Researcher: The surface this binder covers on bacterial di-trans,poly-cis-decaprenylcistransferase is made of helices, loops and a short stretch of strand, with arginines and lysines set among hydrophobic side chains. The design is a 90-residue minibinder.

The target: MGIIIDGQREWADRNQKSHIDGYFLGMEKLFQWMFDPTNTIKGVTVLDVDKEELLTENYCRNNPEFVVKLNEFIEIQSELLMDNGWNVRILGYLNSIDKRIRKILIDLESLNKAENQKCLQLCVNYSGRNEIIRAMRLLKKRGLSMTMDNFENCLDSSVDIDLILRTGGSSQIKQFLIWQSADSYIQTTKTLWPEVDYKVFDNAVSYYLEQKKKSHNSL

The starting binder: SRDSFSFTEDGDDYEVFFSSKRFGDEVYAYGEAEREDDNGDETWVDFEYIINFSDGSWSDEFEVEETNDPDEADDLADRARDRLRDRLLR

The predicted pose of the binder on its target:
Amino acid sequence: MGIIIDGQREWADRNQKSHIDGYFLGMEKLFQWMFDPTNTIKGVTVLDVDKEELLTENYCRNNPEFVVKLNEFIEIQSELLMDNGWNVRILGYLNSIDKRIRKILIDLESLNKAENQKCLQLCVNYSGRNEIIRAMRLLKKRGLSMTMDNFENCLDSSVDIDLILRTGGSSQIKQFLIWQSADSYIQTTKTLWPEVDYKVFDNAVSYYLEQKKKSHNSL
Amino acid sequence: SRDSFSFTEDGDDYEVFFSSKRFGDEVYAYGEAEREDDNGDETWVDFEYIINFSDGSWSDEFEVEETNDPDEADDLADRARDRLRDRLLR
């Protein structure tokens, strides 16, 4: 399942809260949904539209308390991720990201275990166009023929996404998993991410399962 | 897989961070190497790196994609390359 998270800044502005408060509330909601015992989803890829500014060197230099809070939050969540059988992968280009944030993300990935059956993929400074270009460069450097299988093995993620949910009222894809989403079903909601409940997730998953059943019968 | 390491050489401080993927006898990496001298001046390179093995020998290619200091980029890349290779092979 792919999630394009949007509406955290708008929610924060409407509620007279900081964008930092909106960010942490959004992350708390994602993890609460992931850790719910009734949740059967084992693979989630997340792009948070509102957060890329917060992870930059410029923002973190001007807001040093944010990096401290993020480190403390990730320390707690990393234990819960491992206890709930979740591995974490970071997708994207970390070069423009604050050095302390880069270390937090690298340390998070270092906790992955082969026995864990669930995976969260976090998009950080992610561009599906850049992923495709990098895969093309790698394929050339490997001297392999230009086939579907050889190209897909050069991607950062070779896992196809079956369902995409975007919150916050936009239908824009934002370069999210361009290659991997070729046959995805797409659901959008006007609901701002901090206001999302289980009904939004249940509706999206139920729609997908119904469409998959119809598609299977026509194959 | 993502990883990082640091070292000091000739009084300068180095940090390398990267993503890597292994394809049997091939290892690919991309990332950034950084150097800070005694004055606090920073040099960095964005790189792509591939290493190939055959019959007890190896070859590699280290490519600088972008830098803030073209005059120092090759020296920074050379100092990082051997340590990156050793990290990737272990």

Modeller: Every structure and binding effect we discuss is inferred by computation, and none is measured. Each round alters the best design so far, which we call the template.

Researcher: The binder's Glu48, on strand 4, rests against target Lys141. What does Glu48→Tyr do to binding?

Modeller: It impairs predicted binding, so the template stands. The variant cannot be placed reliably on the target. An acid probably suits this basic patch better than a bulky, neutral ring does.

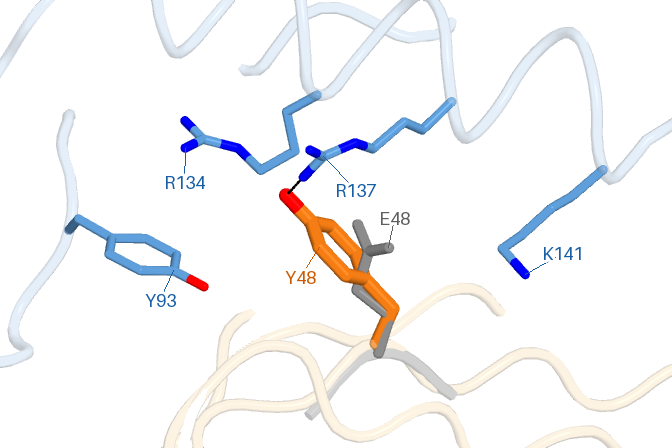
Binder Glu48→Tyr, with the old side chain gray, the new one orange, and target Tyr93, Arg134, Arg137 and Lys141 blue. Here and below, any dashes link polar atoms that lie close in one sampled model; the text counts only contacts that most of the models share.

Researcher: On the same strand, Ile50 only grazes target Leu138, Lys141 and Arg142. Does Ile50→Asp improve affinity?

Modeller: No, predicted affinity drops, and Ile50 stays. No dependable complex emerges. Despite the positive charges nearby, this position may face the leucine and the hydrocarbon stems of the basic residues, where a short carboxylate is costly to bury.

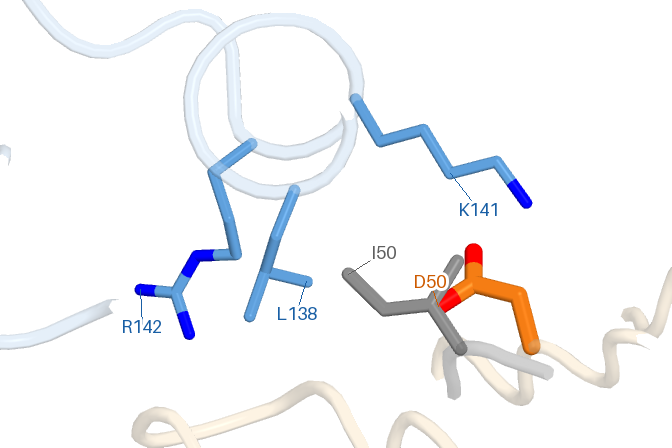
Binder Ile50→Asp beside target Leu138, Lys141 and Arg142.

Researcher: Binder Glu26, on strand 3, lies against target Arg142 and forms a salt bridge with it. Does Glu26→Asp hurt or help?

Modeller: Neither, by prediction, so the template keeps Glu26. The shorter acid hardly reaches Arg142, but binder Phe23, Gly31 and Ile50 gain contacts with target Cys154, Asn95 and Arg142, respectively. These may compensate, or the bridge may be worth little.

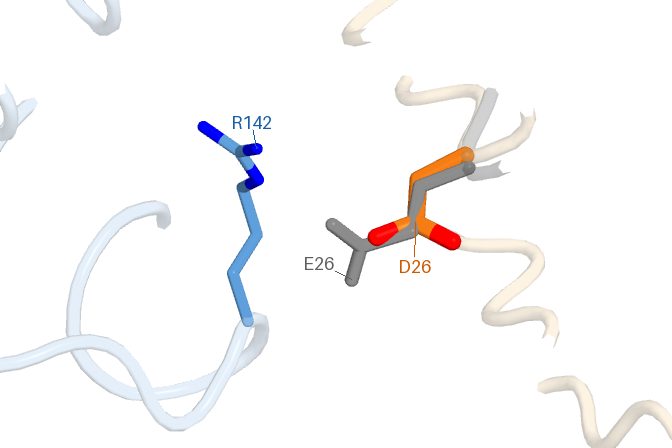
Binder Glu26→Asp beside target Arg142.

Researcher: Binder Lys21, on strand 2, hydrogen-bonds to the backbone of target Asn153 and Leu155, while Tyr28, on strand 3, touches target Leu138. How does a variant with Lys21→Ile and Tyr28→Phe compare with the template?

Modeller: It is predicted to bind far more weakly and is dropped. Both side chains lose their hydrogen-bonding groups, but with two changes and no trustworthy structure, I cannot divide the blame.

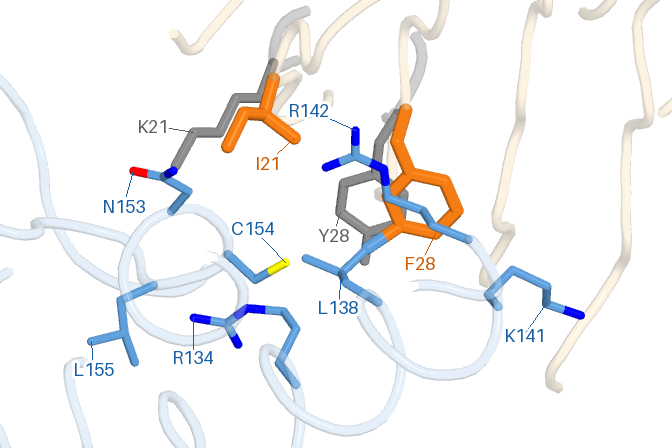
Binder Lys21→Ile and Tyr28→Phe among target residues including Leu138, Asn153 and Leu155.

Researcher: Phe23, in a binder loop, nestles against target Leu138, Arg142 and Asn153. Glu32, on strand 3, pairs with target Arg102. What do Phe23→Leu and Glu32→Ile do together?

Modeller: They impair modelled binding, and neither is kept. The bound arrangement is uncertain. Losing the ring's broad surface, the salt bridge or both could be responsible.

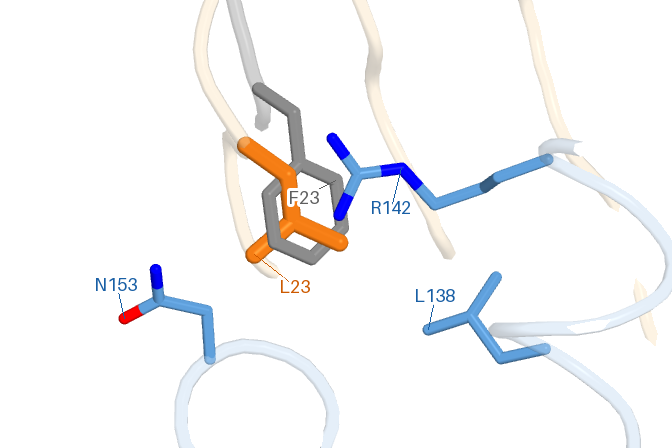
Binder Phe23→Leu beside target Leu138, Arg142 and Asn153.

Researcher: Back to binder Tyr28, which leans on target Leu138. Does Tyr28→Ile alone improve affinity?

Modeller: No, computed affinity falls, so the tyrosine remains. There is no reliable geometry to inspect, but a shorter, branched side chain may fail to cover Leu138 as the ring does.

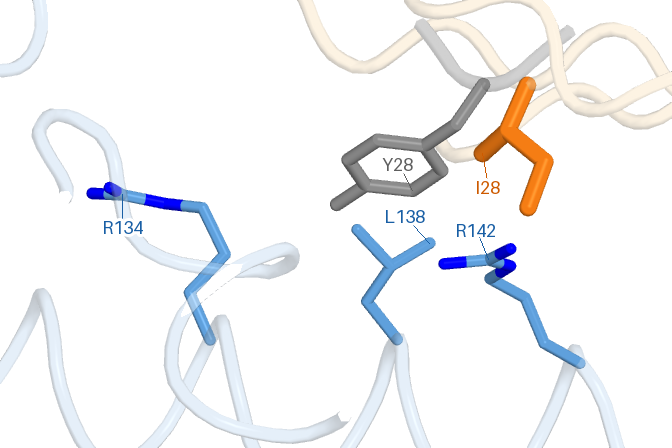
Binder Tyr28→Ile beside target Arg134, Leu138 and Arg142.

Researcher: Binder Glu15, on strand 2, just brushes target Lys99, and Glu63, on strand 5, forms a salt bridge with target Lys141. Do Glu15→Tyr and Glu63→Tyr hurt or help?

Modeller: They hurt in the prediction and are discarded. The binder's placement is unresolved. Removing two acids plausibly weakens attraction to this basic surface, though neither change is tested alone.

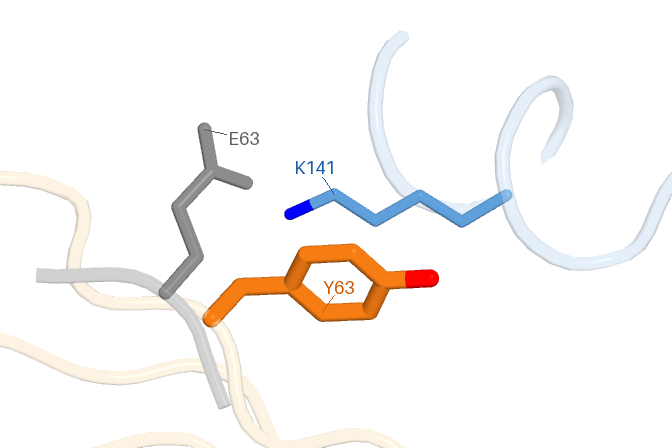
Binder Glu63→Tyr beside target Lys141.

Researcher: Binder Phe23 covers target Leu138, Arg142 and Asn153, and Asp46, on strand 4, hydrogen-bonds to target Asn95. How does the variant with Phe23→Gln and Asp46→Ser bind?

Modeller: Far more weakly than the template, according to the prediction, and without a credible bound structure. We keep neither. Both pairs that remove Phe23 lose ground, which suggests the ring matters, but each includes a second substitution.

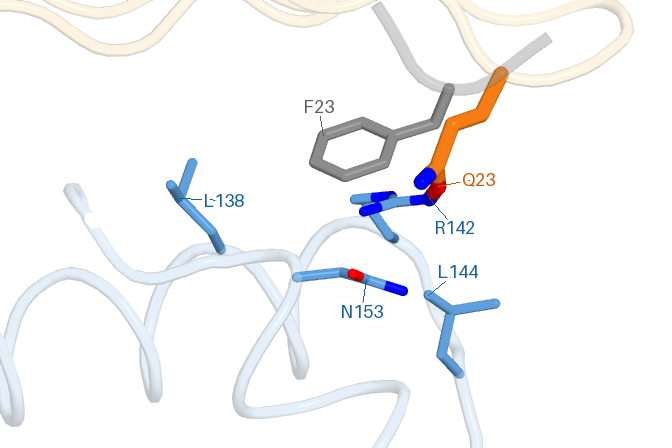
Binder Phe23→Gln beside target Leu138, Arg142, Leu144 and Asn153.

Researcher: Binder Tyr30, on strand 3, sits against target Tyr93 and Arg134. What does Tyr30→His do?

Modeller: It leaves predicted binding essentially unchanged, and Tyr30 stays. Histidine touches the same residues, while binder Arg2 gains a backbone hydrogen bond with target Glu109. A smaller flat ring apparently does the same job.

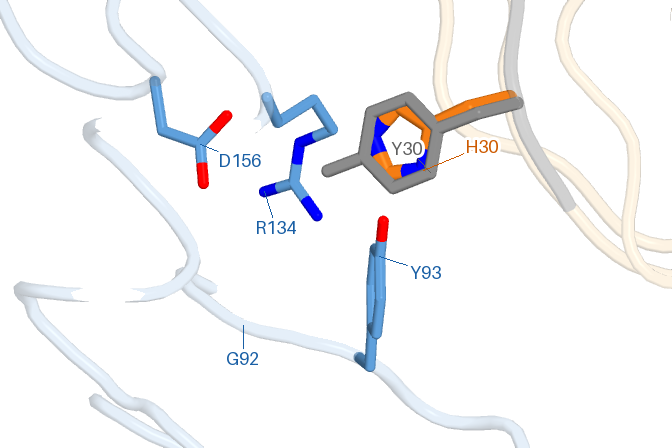
Binder Tyr30→His beside target Gly92, Tyr93, Arg134 and Asp156.

Researcher: Binder Ser1 has no lasting target contact, and Glu32 has its salt bridge to target Arg102. Do Ser1→Met and Glu32→Arg improve affinity?

Modeller: Yes, predicted affinity improves, and both enter the template. Met1 also lacks a steady partner. Arg32 lies along target Asn95 and hydrogen-bonds to its backbone, despite the like charge of Arg102 nearby. Binder Asp46 settles against Asn95 too, and binder Glu61 and Glu65 gain salt bridges to target Lys141 and Arg134. These gains may outweigh the lost bridge, though neither substitution can take sole credit.

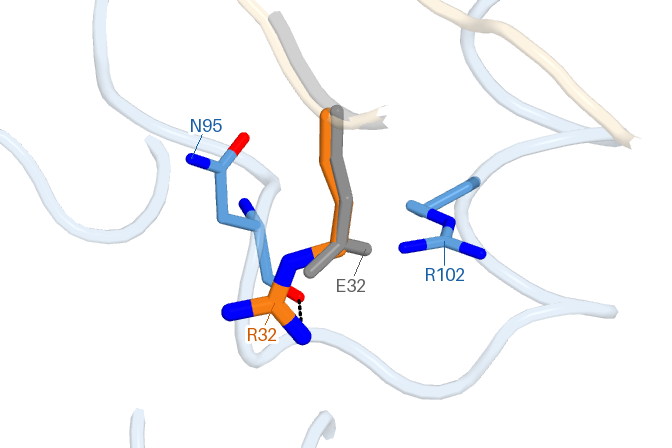
Binder Glu32→Arg beside target Asn95 and Arg102.

Researcher: In this template, binder Glu48 forms salt bridges with target Arg134 and Arg137 and rests on the latter. Does Glu48→Arg hurt or help?

Modeller: It hurts predicted binding badly, so Glu48 stays. No convincing complex is found. The likely cause is a positive charge amid positive neighbours, and the earlier tyrosine result also fits a need for an acid here.

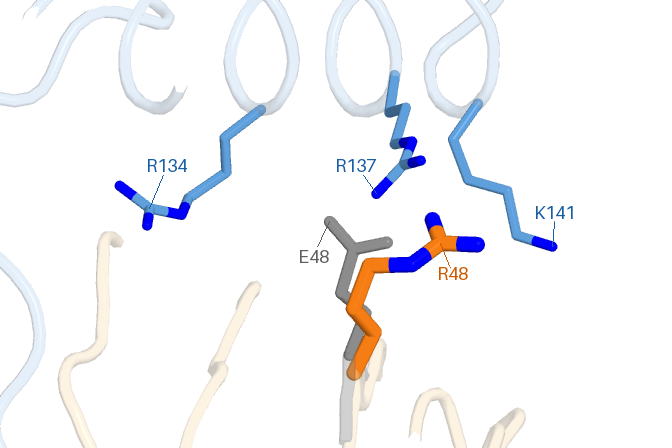
Binder Glu48→Arg beside target Arg134, Arg137 and Lys141.

Researcher: Binder Ser19, on strand 2, makes no consistent contact with the target. How does the Ser19→Asp variant compare?

Modeller: It is expected to bind more tightly and becomes the template. Asp19 forms a salt bridge with target Arg89, which seems to outweigh the nearness of the target's acidic Glu109 and Asp156. Binder Arg2 trades its salt bridge with Glu109 for a backbone hydrogen bond, touches target Ile106 and comes near Arg89. Binder Tyr28 loses a hydrogen bond to target Arg134, and binder Asp46 its snug fit against target Asn95.

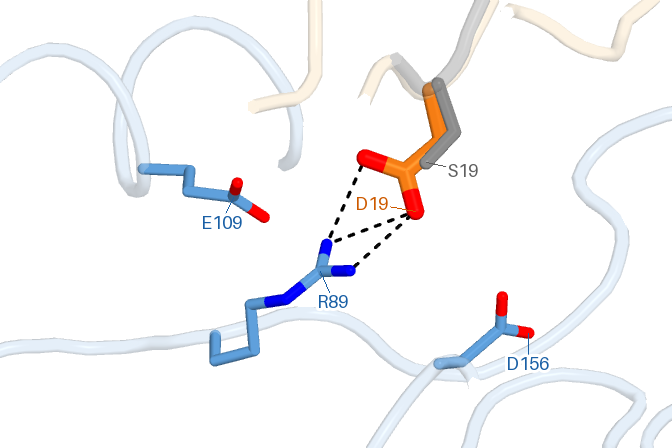
Binder Ser19→Asp beside target Arg89, Glu109 and Asp156.

Researcher: Binder Asp19 now pairs with target Arg89, and binder Arg32 holds the backbone of target Asn95. Do Asp19→Glu and Arg32→Thr improve affinity?

Modeller: No, computed affinity drops sharply, and the template stands. Glu19 keeps the bridge. Thr32 still touches Asn95 but lacks the backbone hydrogen bond, perhaps being too short, and binder Arg2 returns to its salt bridge with target Glu109. These modest shifts do not fully explain so large a loss.

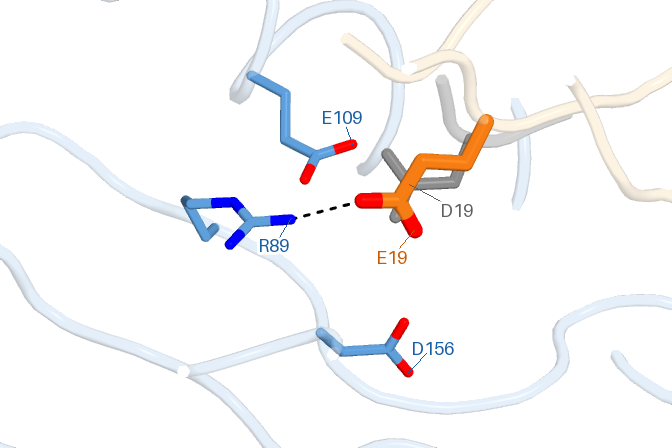
Binder Asp19→Glu beside target Arg89, Glu109 and Asp156.

Researcher: Binder Arg2, on strand 1, touches target Ile90, Leu94, Ile106 and Glu109, close to Arg89, and makes backbone hydrogen bonds with Ile90, Gly92 and Glu109. Binder Glu26 pairs with target Arg142. What do Arg2→Leu and Glu26→Gln do?

Modeller: They enhance predicted binding, and both are carried forward. Leu2 gives up the hydrogen bonds to Ile90 and Gly92, keeps the other contacts and adds target Leu105. Gln26 lies against Arg142, hydrogen-bonding to its side chain and backbone. Elsewhere, binder Gly31 and Asp46 gain hydrogen bonds to target Asn95 and Tyr93, while binder Glu15 loses a bridge to target Arg102. Leucine plausibly suits the hydrophobic patch and avoids repulsion from Arg89, but the gain belongs to the pair.

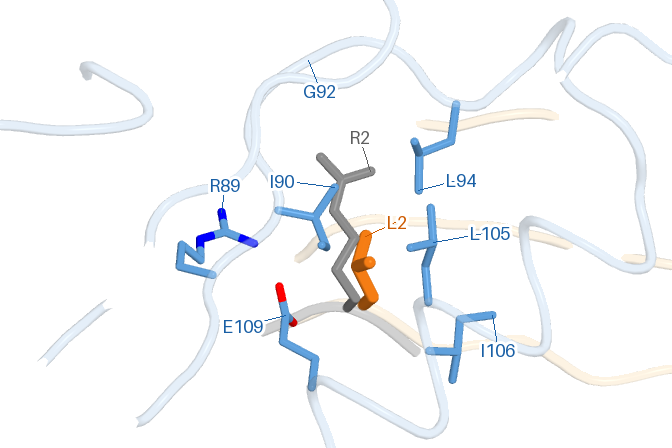
Binder Arg2→Leu among target residues including Ile90, Leu94, Leu105, Ile106 and Glu109.

Researcher: Binder Lys21 still bonds to the backbone of target Asn153 and Leu155. Does Lys21→Met hurt or help?

Modeller: Neither, as modelled, so Lys21 remains. Methionine instead lies against target Leu138 and Cys154. Binder Glu48 gains a bridge to target Arg137, and binder Gly31 loses its bond to target Asn95. Hydrophobic contact may roughly repay the lost hydrogen bonds.

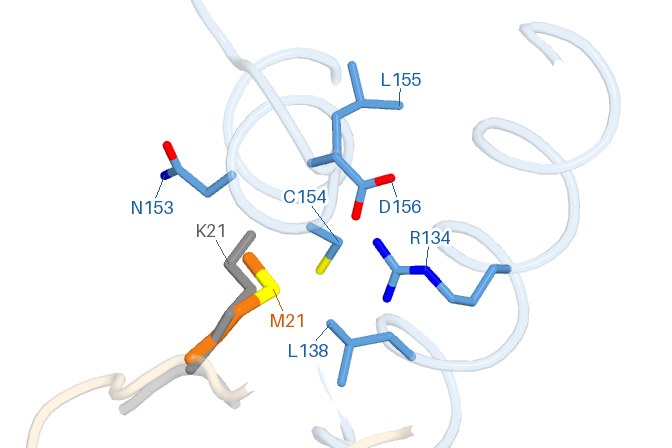
Binder Lys21→Met among target residues including Leu138, Asn153, Cys154 and Leu155.

Researcher: On strand 3, binder Gly31 makes a backbone hydrogen bond to target Asn95, which binder Arg32 also touches and bonds to. How does the variant with Gly31→Asn and Arg32→Gln bind?

Modeller: It is predicted to bind far more weakly than the template and is set aside. Its position on the target is unclear. A side chain at 31 might crowd Asn95, or glutamine might fail to replace arginine's contacts.

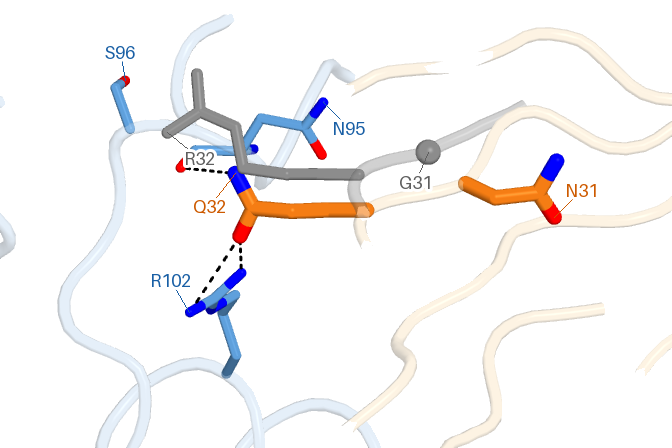
Binder Gly31→Asn and Arg32→Gln beside target Asn95, Ser96 and Arg102.

Researcher: Which design is best overall?

Modeller: The one carrying Ser1→Met, Arg2→Leu, Ser19→Asp, Glu26→Gln and Glu32→Arg. Its predicted binding is far better than the starting binder's, and its interface is modelled with confidence.

Its sequence: MLDSFSFTEDGDDYEVFFDSKRFGDQVYAYGRAEREDDNGDETWVDFEYIINFSDGSWSDEFEVEETNDPDEADDLADRARDRLRDRLLR

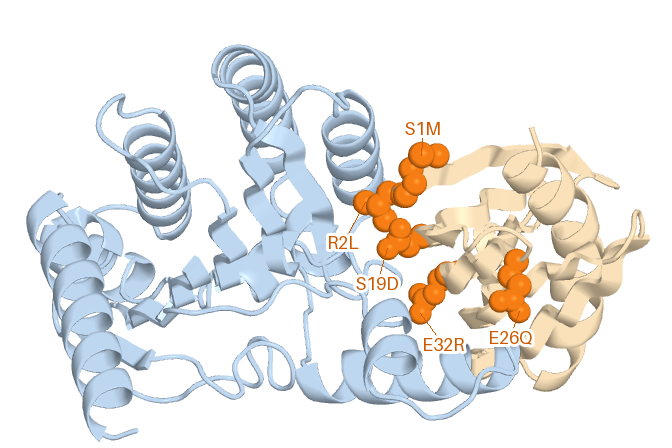
The final complex, with the target pale blue, the binder pale orange and side chains that differ from the start as orange spheres.

Researcher: What does this target want from a binder?

Modeller: The predictions favor acids facing its basic residues: binder Asp19 at target Arg89, Glu48 at target Arg137 and Lys141, Glu61, Glu63 and Glu65 around that same patch, and Glu34 and Glu42 near target Lys99. Single substitutions support only positions 19 and 48.

They also favor hydrophobic cover, with binder Leu2 and Phe17 around target Ile106, the rings of binder Phe23 and Tyr28 over target Leu138, and binder Ile50 along target Lys141 and Arg142. Hydrogen bonds complete the interface, from binder Gly31, Arg32 and Asp46 to target Asn95, and from binder Gln26 to target Arg142. The cases for Leu2, Phe23, Gln26, Gly31 and Arg32 rest on paired changes. Binder position 30 tolerates histidine, and 21 tolerates methionine.

On the binder, the predictions argue against tyrosine or a positive charge at 48, aspartate at 50 and isoleucine at 28. More tentatively, they warn against removing the ring at 23 or disturbing Gly31 and Arg32.